Target, a lipocalin-like domain-containing protein from Flavobacteriaceae: MKKSIIIVFLAIFTAFSCSTDNEDDSGNTQETTINLLGTWVLTDLRIDENTNDDDLNFAKQLLDAFSALDCDIVTFTFRNDNTVTSEDKTNFIIQNVTAGAGGLSVDCPTESVSETTTWSLDGDQLTFINDDLEEETITIELEDENTLIIAGSDINANNYTGADAVFTKQ

Starting design, an 86-residue minibinder: KKHFFFSFFDLYLGIARAYRKWAEEELKKAGEEKKEILKEFIKFLKEMEKKFEELVEEGDIEKFKELRKKFMEMLEEFMEELKKNQ

Computed backbone of the complex, before any changes:
């Protein structure tokens, strides 16, 4: 049984989302690790109020469609062994788009790219080993225990400057 | 690095391909007036596919945005014409 959501693409341009009560716990590092631990799903793009970028608006509509399909298009899983795994379906969206008289239809991709790297957190500074096998540090924001914000410019400056990526804890 | 967002270049290439496949199927069953519109639409889509393929290799964001704007404007015009001739 296959679910699809039709995206009305042609409307885009008109319309245009430690505590350490126990001091024998490892202090700040353990509390920080606990806050980031788990699986985070990309659920939204928060586009800056004065940004009028049709491509960012379309990407946000796609994320809304995937959320409605219960499709976890991108996930990060942070573990207490200092590994993080990404599951990324975005390279497979294009094979799952069809067109019709009513616009574009999208299905949840069944294929993904899975990659695992190491991570550490110092305050709001997330350090990981990137695809070039170099250390990279970005600033993250834990807006609350279930909401992780990463600047779009830290993800892909050419495509996502002007927006923040919003991840929701599963 | 985590590049979990798709490239806009690849997205619009795929959209052009999806509409071309749809238009080619529509052409097989179209009446004479729709046939002319569909042939012009398919020609336009093939031209856009070629141009988007070139930009995927170049990576020029400003040229991409210009081409995408033209593509979306023309796509809307063709789709409106096709709806009028249902």

The binder's N-terminal loop lies against a largely hydrophobic patch that includes target Leu42, Leu62, Phe76, Ile93, Ile155 and Tyr160. Helix 1 runs past target Phe58, Leu104 and the stretch from Thr98 to Ala101, while helix 3 faces target Asp53, Asp54 and Asp55. All structures and changes in binding are predictions, not measurements. Edits always refer to the binder, and each variant is compared with the incumbent, the best design so far.

Variant 1 carries K1R, I15V, A18I and R68A. Beforehand, Lys1 grazes target Asp131, Ile15 packs against target Phe9, Phe58 and Leu104, Ala18 meets target Thr98, and Arg68 forms salt bridges with target Asp54 and Asp55. Computed binding is essentially unchanged, so the starting design stays. Arg1 pairs with target Glu136 and Ile18 spreads across target Val97 to Ala99, but Val15 loses target Phe9 and Ala68 has no salt bridges. Gains and losses may cancel.

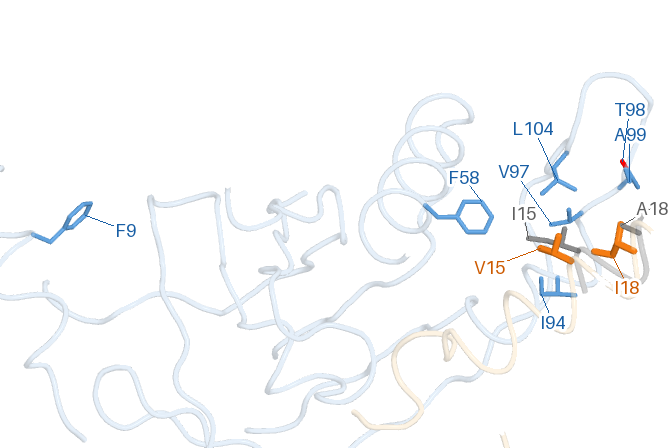
A18I and I15V, with old side chains in gray, new ones in orange, and target residues including Phe58, Thr98 and Leu104 in blue. Here and below, any dashes link polar atoms that lie close in one sampled model; the discussion ignores those that don't recur across predictions.

Variant 2 makes the single edit F6K. The loop residue Phe6 rests on target Leu62, Thr90 and Ile93, and its backbone hydrogen-bonds to target Tyr160. The edit is predicted to destabilize the complex and is discarded. Lys6 finds no lasting partner, the binder shifts, and its Phe8 loses target Tyr160. A charged side chain probably suits this mostly nonpolar surface poorly.

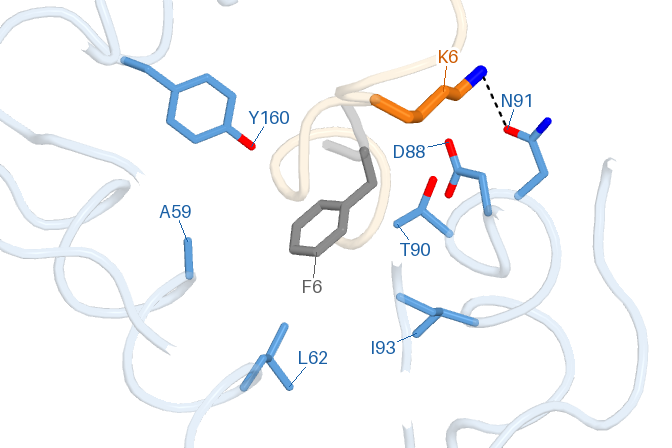
F6K near target Leu62, Thr90, Ile93 and Tyr160.

In variant 3, F5V, D10E and R68Y come together. Phe5 sits among target Leu42, Ile155, Tyr160 and Ala165, Asp10 brushes target Ile94, and Arg68 holds its salt bridges. The variant ranks far worse and is dropped. Its placement is too uncertain for contacts to be read. Valine may underfill the hydrophobic site at position 5, although the other edits could contribute.

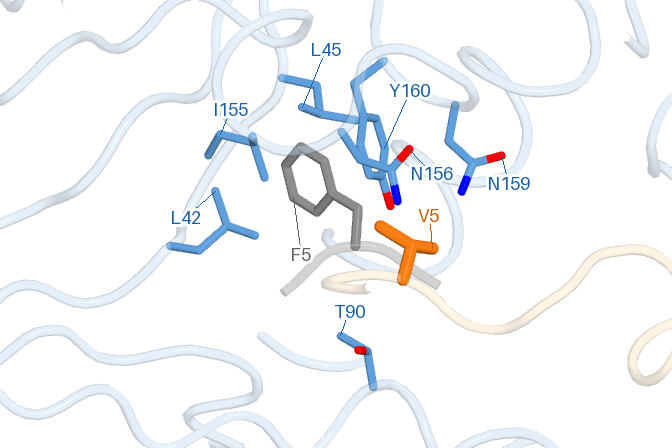
F5V near target Leu42, Ile155 and Tyr160.

Variant 4 applies F6P, replacing the ring that lies on target Leu62, Thr90 and Ile93. The modelled interaction gets stronger, and this becomes the incumbent. Pro6 gives up target Leu62 but keeps the other two and the backbone bond to target Tyr160. As the binder resettles, Phe5 trades target Ile155 for Ile73, and Phe8 gains a backbone hydrogen bond to target Asn159. Proline stays nonpolar while restricting the backbone, which may hold the loop in a favorable shape.

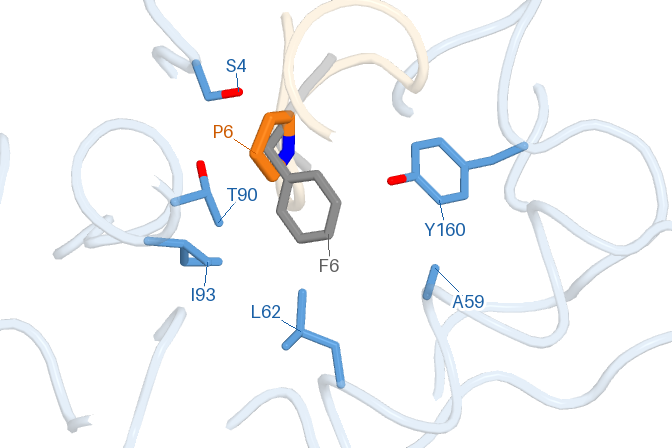
F6P near target Leu62, Thr90, Ile93 and Tyr160.

Variant 5 combines H3N, F4Y, I15V and W22Y. In the loop, His3 touches target Ile155, and Phe4 touches target Val74 and Ile155. On helix 1, Ile15 meets target Phe58 and Leu104, and Trp22 covers target Ala99 to Ala101. Computed binding goes up, and all four edits are carried forward.

Asn3 lies against target Asn156 and hydrogen-bonds to the backbone of target Ala157. Tyr4 adds target Phe76 and Asp88, plus a backbone-to-backbone bond with target Ile155. Val15 adds target Phe9, whereas Tyr22 loses target Ala101. Binder Lys1, Lys2 and Phe5 also gain polar contacts. A better anchored loop is a plausible explanation, though no edit is isolated.

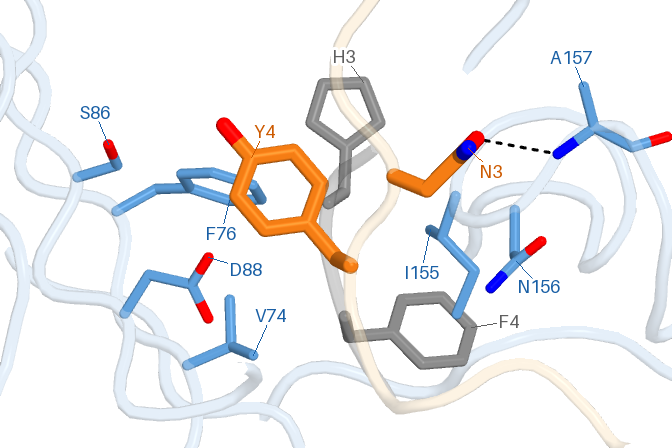
F4Y and H3N near target Phe76, Asp88, Ile155, Asn156 and Ala157.

Variant 6 introduces F5S, F8K and D10S. Phe5 now nestles among target Leu42, Ala59, Leu62, Leu63, Ile73 and Ile93. Phe8 packs against target Asp55, Leu56, Asn159 and Tyr160, while Asp10 only skims target Ile94. The result is far inferior by the score and is not kept. The binder moves, Ser5 merely grazes target Asn159, and Lys8 retains only target Asp55. Ser10 remains marginal, so the loss of two well-packed aromatic rings is the likely cause.

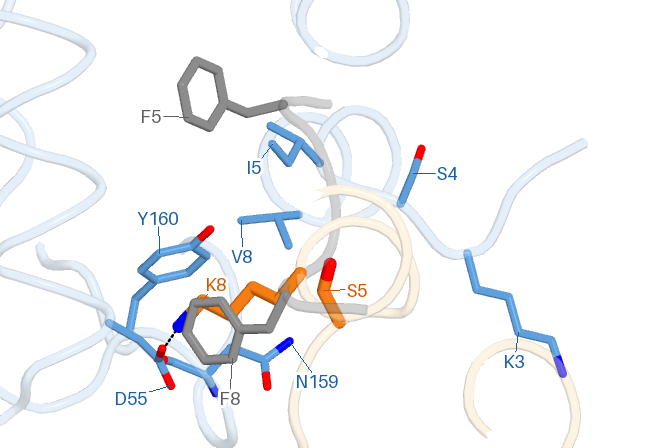
F5S and F8K near target Asp55, Asn159 and Tyr160, with the old binder laid onto the new pose.

Variant 7 consists of K1S. Lys1 makes backbone hydrogen bonds to target Asp131 and Asp132 and a salt bridge with target Glu136. The ranking is about the same, and the incumbent stands. Ser1 has no persistent contact, which suggests that these bonds at the chain's tip contribute little.

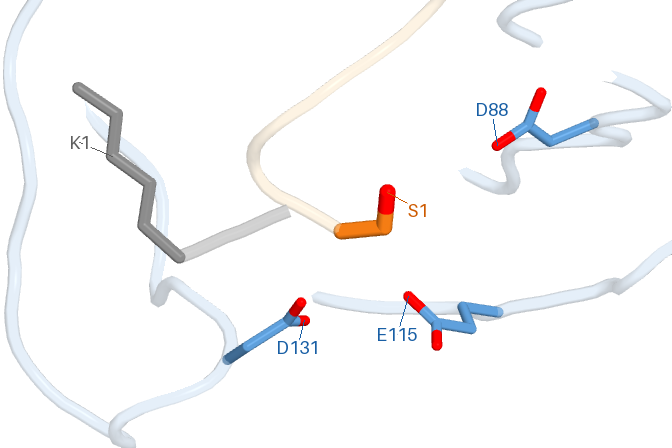
K1S near target Asp88, Glu115 and Asp131, with the old binder laid onto the new pose.

Variant 8 joins K1S to K2H and E77K. Lys1 has the contacts just described, Lys2 forms salt bridges with target Asp88 and Glu115, and Glu77 on helix 3 makes no regular contact. Predicted stability holds level, and none of the edits is adopted. Ser1 touches the target only lightly and Lys77 stays clear. His2 hydrogen-bonds to target Asp88 and Asp131, perhaps offsetting the lost ion pairs.

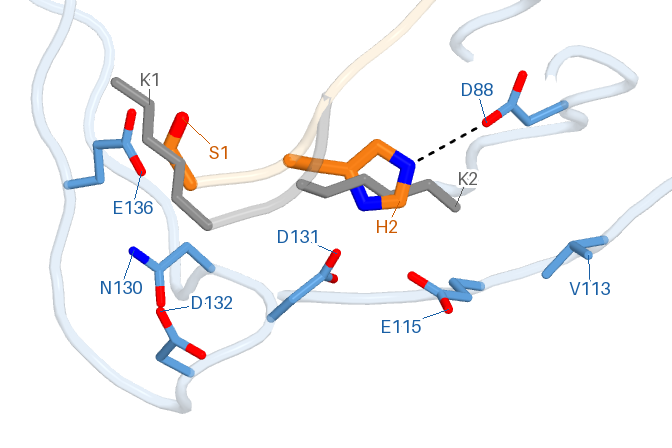
K2H and K1S near target Asp88, Glu115, Asp131 and Glu136.

Variant 9 comprises N3S, V15I, R68T and M72W. Asn3 engages target Asn156 and Ala157, Val15 meets target Phe9, Phe58 and Leu104, Arg68 pairs with target Asp54 and Asp55, and Met72 touches target Phe9. The modelled interaction gets much weaker, so the set is rejected. In the shifted complex, Ser3 disengages, Ile15 loses target Phe9, Thr68 hydrogen-bonds to target Asp55, and Trp72 lands on target Phe58. The lost loop anchor or the bulky tryptophan may be responsible, since variant 1 removed Arg68 without a net penalty.

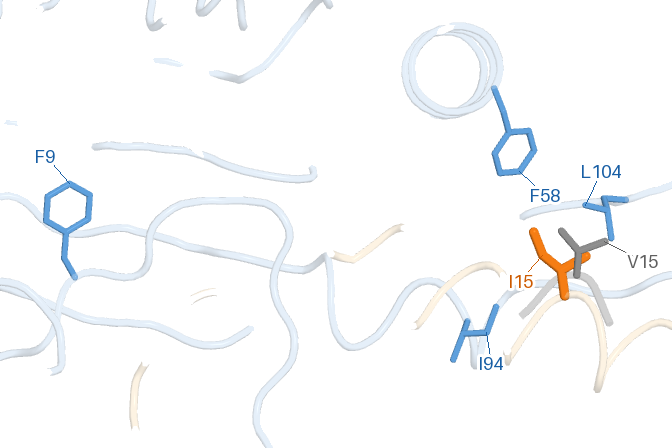
V15I near target Phe9, Phe58 and Leu104.

Variant 10 makes K2H alone, removing the lysine paired with target Asp88 and Glu115. Computed binding hardly moves, and Lys2 is retained. Here His2 only brushes target Asp131 and Asp154 to Asn156, and binder Lys1 loses target Asp132 and Glu136. The terminal salt bridges appear dispensable, possibly because water competes for them.

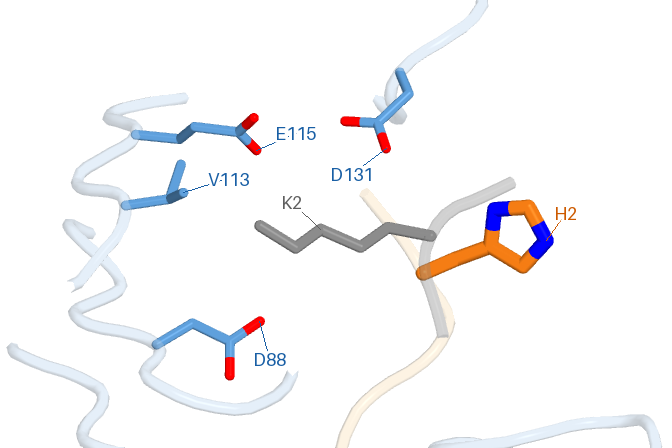
K2H near target Asp88, Glu115 and Asp131.

Variant 11 brings N3K, Y4F and P6F. Asn3 contacts target Asn156 and Ala157, Tyr4 contacts target Val74, Phe76, Asp88 and Ile155, and Pro6 contacts target Thr90 and Ile93. These edits are predicted to destabilize the complex greatly and are set aside. The pose changes and Lys3 pairs with target Glu136. Phe4 loses target Val74, Asp88 and the backbone bond to Ile155, while Phe6 keeps proline's partners. Together with variant 4, this suggests that loop shape matters more than bulk at position 6.

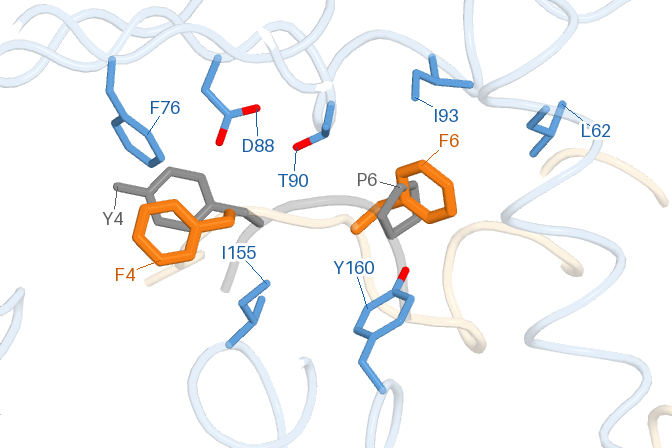
Y4F and P6F near target Phe76, Thr90, Ile93 and Ile155.

Variant 12 contains K2R, N3Q, D10Y and M79L. Lys2 and Asn3 hold their loop contacts, Asp10 skims target Ile94, and Met79 skims target Gly100 and Ala101. It ranks worse, leaving the incumbent in place. Arg2 adds a salt bridge to target Asp131, Tyr10 packs against target Ile94, and Leu79 detaches. Gln3 lacks the bond to target Ala157, and binder Phe5 loses target Ile73 and its bond to Thr90. Disturbing the middle of the loop may cost more than the peripheral gains return.

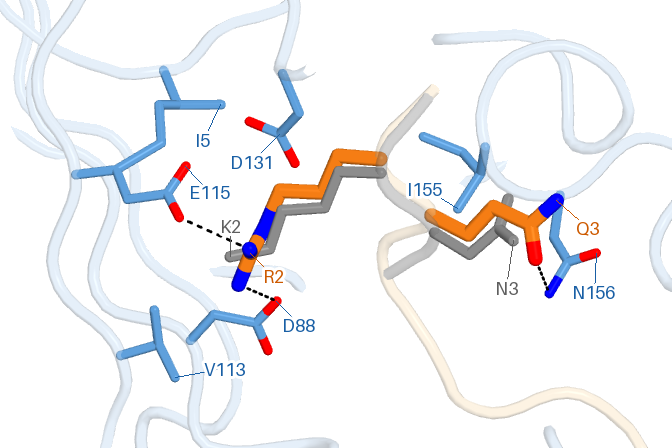
K2R and N3Q near target Asp88, Glu115, Asp131 and Asn156.

Variant 13 makes K34R on helix 2, where the lysine has no regular target partner. The two designs are comparable by the score, and the edit is not retained. Arg34 is equally uninvolved, as expected away from the interface.

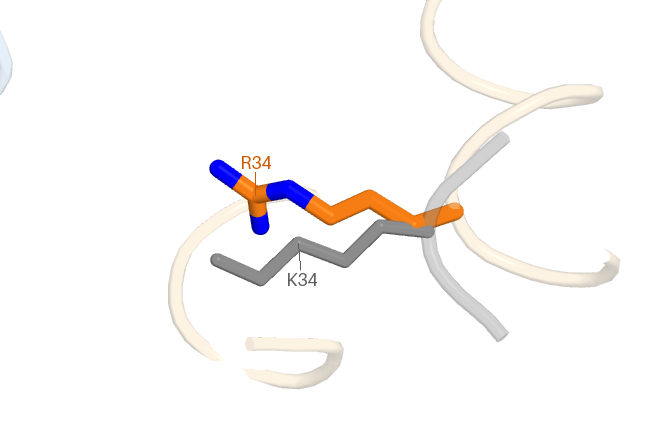
K34R, with no target residue close enough to be drawn.

Variant 14 makes K65R on helix 3, where Lys65 pairs with target Asp53 and Asp55. The modelled interaction is about as strong as before, so the lysine stays. Arg65 forms the same salt bridges, suggesting that either cation serves this acidic patch.

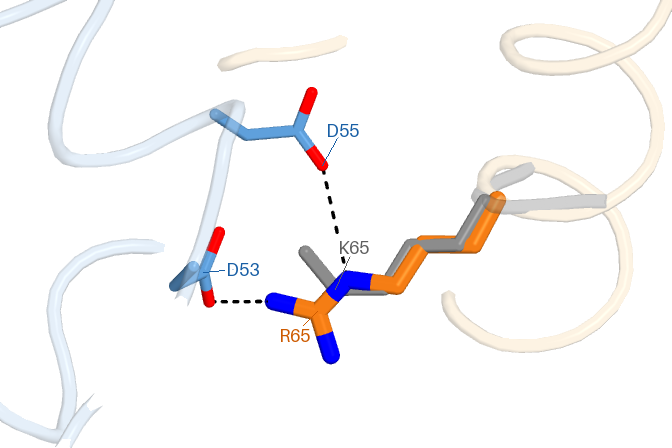
K65R beside target Asp53 and Asp55.

In variant 15, L11R replaces a helix 1 leucine that packs against target Phe58 and Ala59. Computed binding goes down sharply, and the edit is discarded. Arg11 keeps only target Phe58, and binder Lys1 loses contacts as well. The likely cost is placing a long, charged side chain on a hydrophobic surface without a salt bridge to compensate.

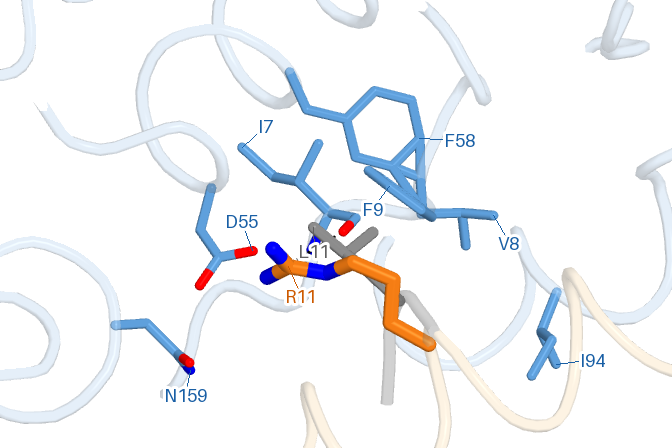
L11R near target Phe9, Asp55 and Phe58.

Variant 16 groups N3S, F5W, G14Y and K83Y. Asn3 bonds to target Ala157, Phe5 occupies its hydrophobic pocket, Gly14 grazes target Ile94, and Lys83 is free. The variant is inferior by the score and goes no further. Trp5 reaches target Phe66 and Tyr160, Tyr14 meets target Ile93 and Ile94, and Tyr83 meets target Ala101. However, Ser3 lacks the bond to target Ala157, and position 5 loses its backbone bond to target Thr90. Added aromatic surface apparently fails to make up for a looser loop.

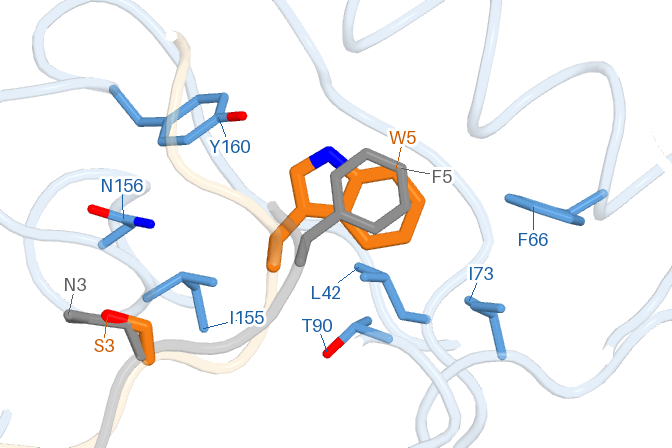
F5W and N3S near target Leu42, Phe66, Ile73, Asn156 and Tyr160.

Variant 17 carries N3S, S7R, A18M and F64Y. Asn3 holds target Asn156 and Ala157, Ser7 brushes target Asn156 and Asn159, Ala18 lies on target Val97 to Ala99, and Phe64 leans on target Asp55. It ranks much worse and is dropped. Tyr64 gains a hydrogen bond to target Asp55, but Ser3 makes only glancing contacts, Arg7 has no stable partner, and Met18 keeps only target Val97. Losing Asn3 may again contribute, though the edits cannot be separated.

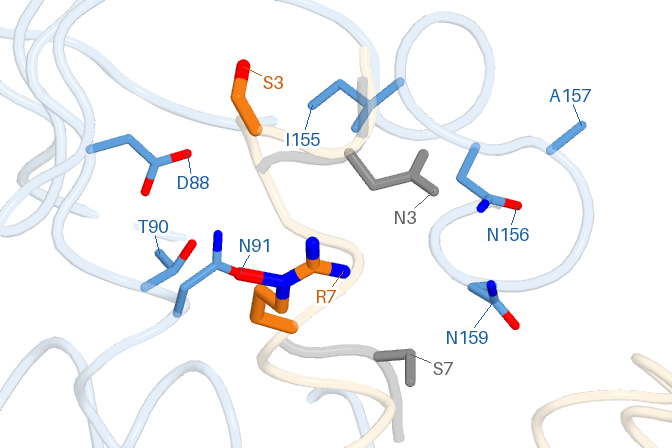
N3S and S7R near target Asn156, Ala157 and Asn159.

Variant 18 combines K2H, F5M and F9P. Lys2 pairs with target Asp88 and Glu115, Phe5 sits in the pocket around target Leu42 and Ile73, and the binder's Phe9, early in helix 1, has no lasting contact. The edits are predicted to stabilize the complex, and all three are kept.

His2 hydrogen-bonds to target Asp88 and Asp131. Met5 packs against target Leu42, Ile73 and Tyr160, retaining backbone bonds to target Thr90 and Asn156, while Pro9 just grazes target Asn159. Because K2H alone was neutral, the gain probably involves the other edits. Flexible methionine may fit the pocket more easily, and proline may steady the start of the helix.

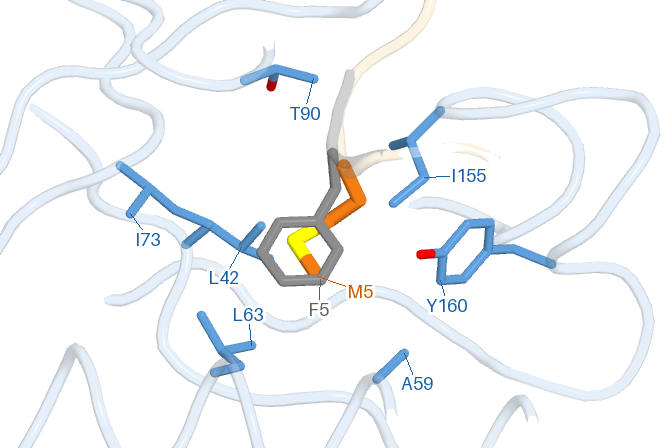
F5M near target Leu42, Ile73, Thr90 and Tyr160.

Variant 18 is the best design overall and ranks far better than the start, with a confidently predicted interface. It carries K2H, H3N, F4Y, F5M, F6P, F9P, I15V and W22Y.

Final design: KHNYMPSFPDLYLGVARAYRKYAEEELKKAGEEKKEILKEFIKFLKEMEKKFEELVEEGDIEKFKELRKKFMEMLEEFMEELKKNQ

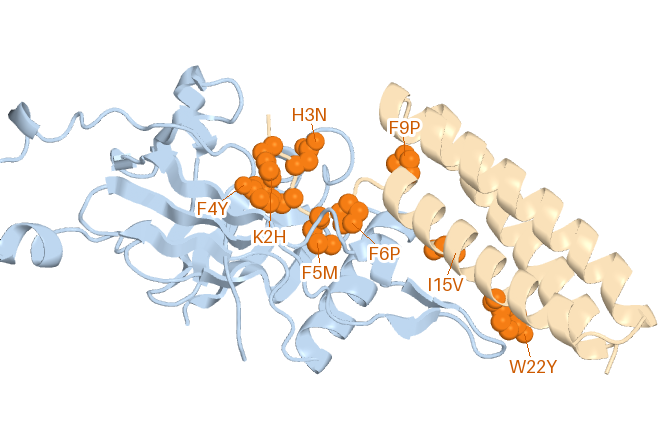
The whole final complex, with the target in pale blue, the binder in pale orange, and side chains that differ from the start as orange spheres.

Against this target, the predictions favor a well-seated N-terminal loop whose backbone bonds to target Thr90, Ile155, Asn156 and Tyr160. Proline at binder position 6 is the one gain isolated by a single edit. Position 5 appears to need a medium to large hydrophobic side chain, methionine or phenylalanine, as variants with valine, serine or tryptophan all rank worse. Asn3 and Tyr4 are also favored, and every variant replacing Asn3 loses ground, although these edits never come alone.

On helix 1, the models favor nonpolar packing from Phe8, Leu11 and Val15 around target Tyr160, Phe58 and Leu104, with Ala18, Tyr19 and Tyr22 along target Val97 to Ala101. On helix 3, lysine or arginine at position 65 suits the target's aspartates. Salt bridges from positions 1 and 2 bring little predicted benefit. The main things to avoid are a positive charge at position 6 or 11, and added bulk that comes at the expense of the loop's hydrogen bonds.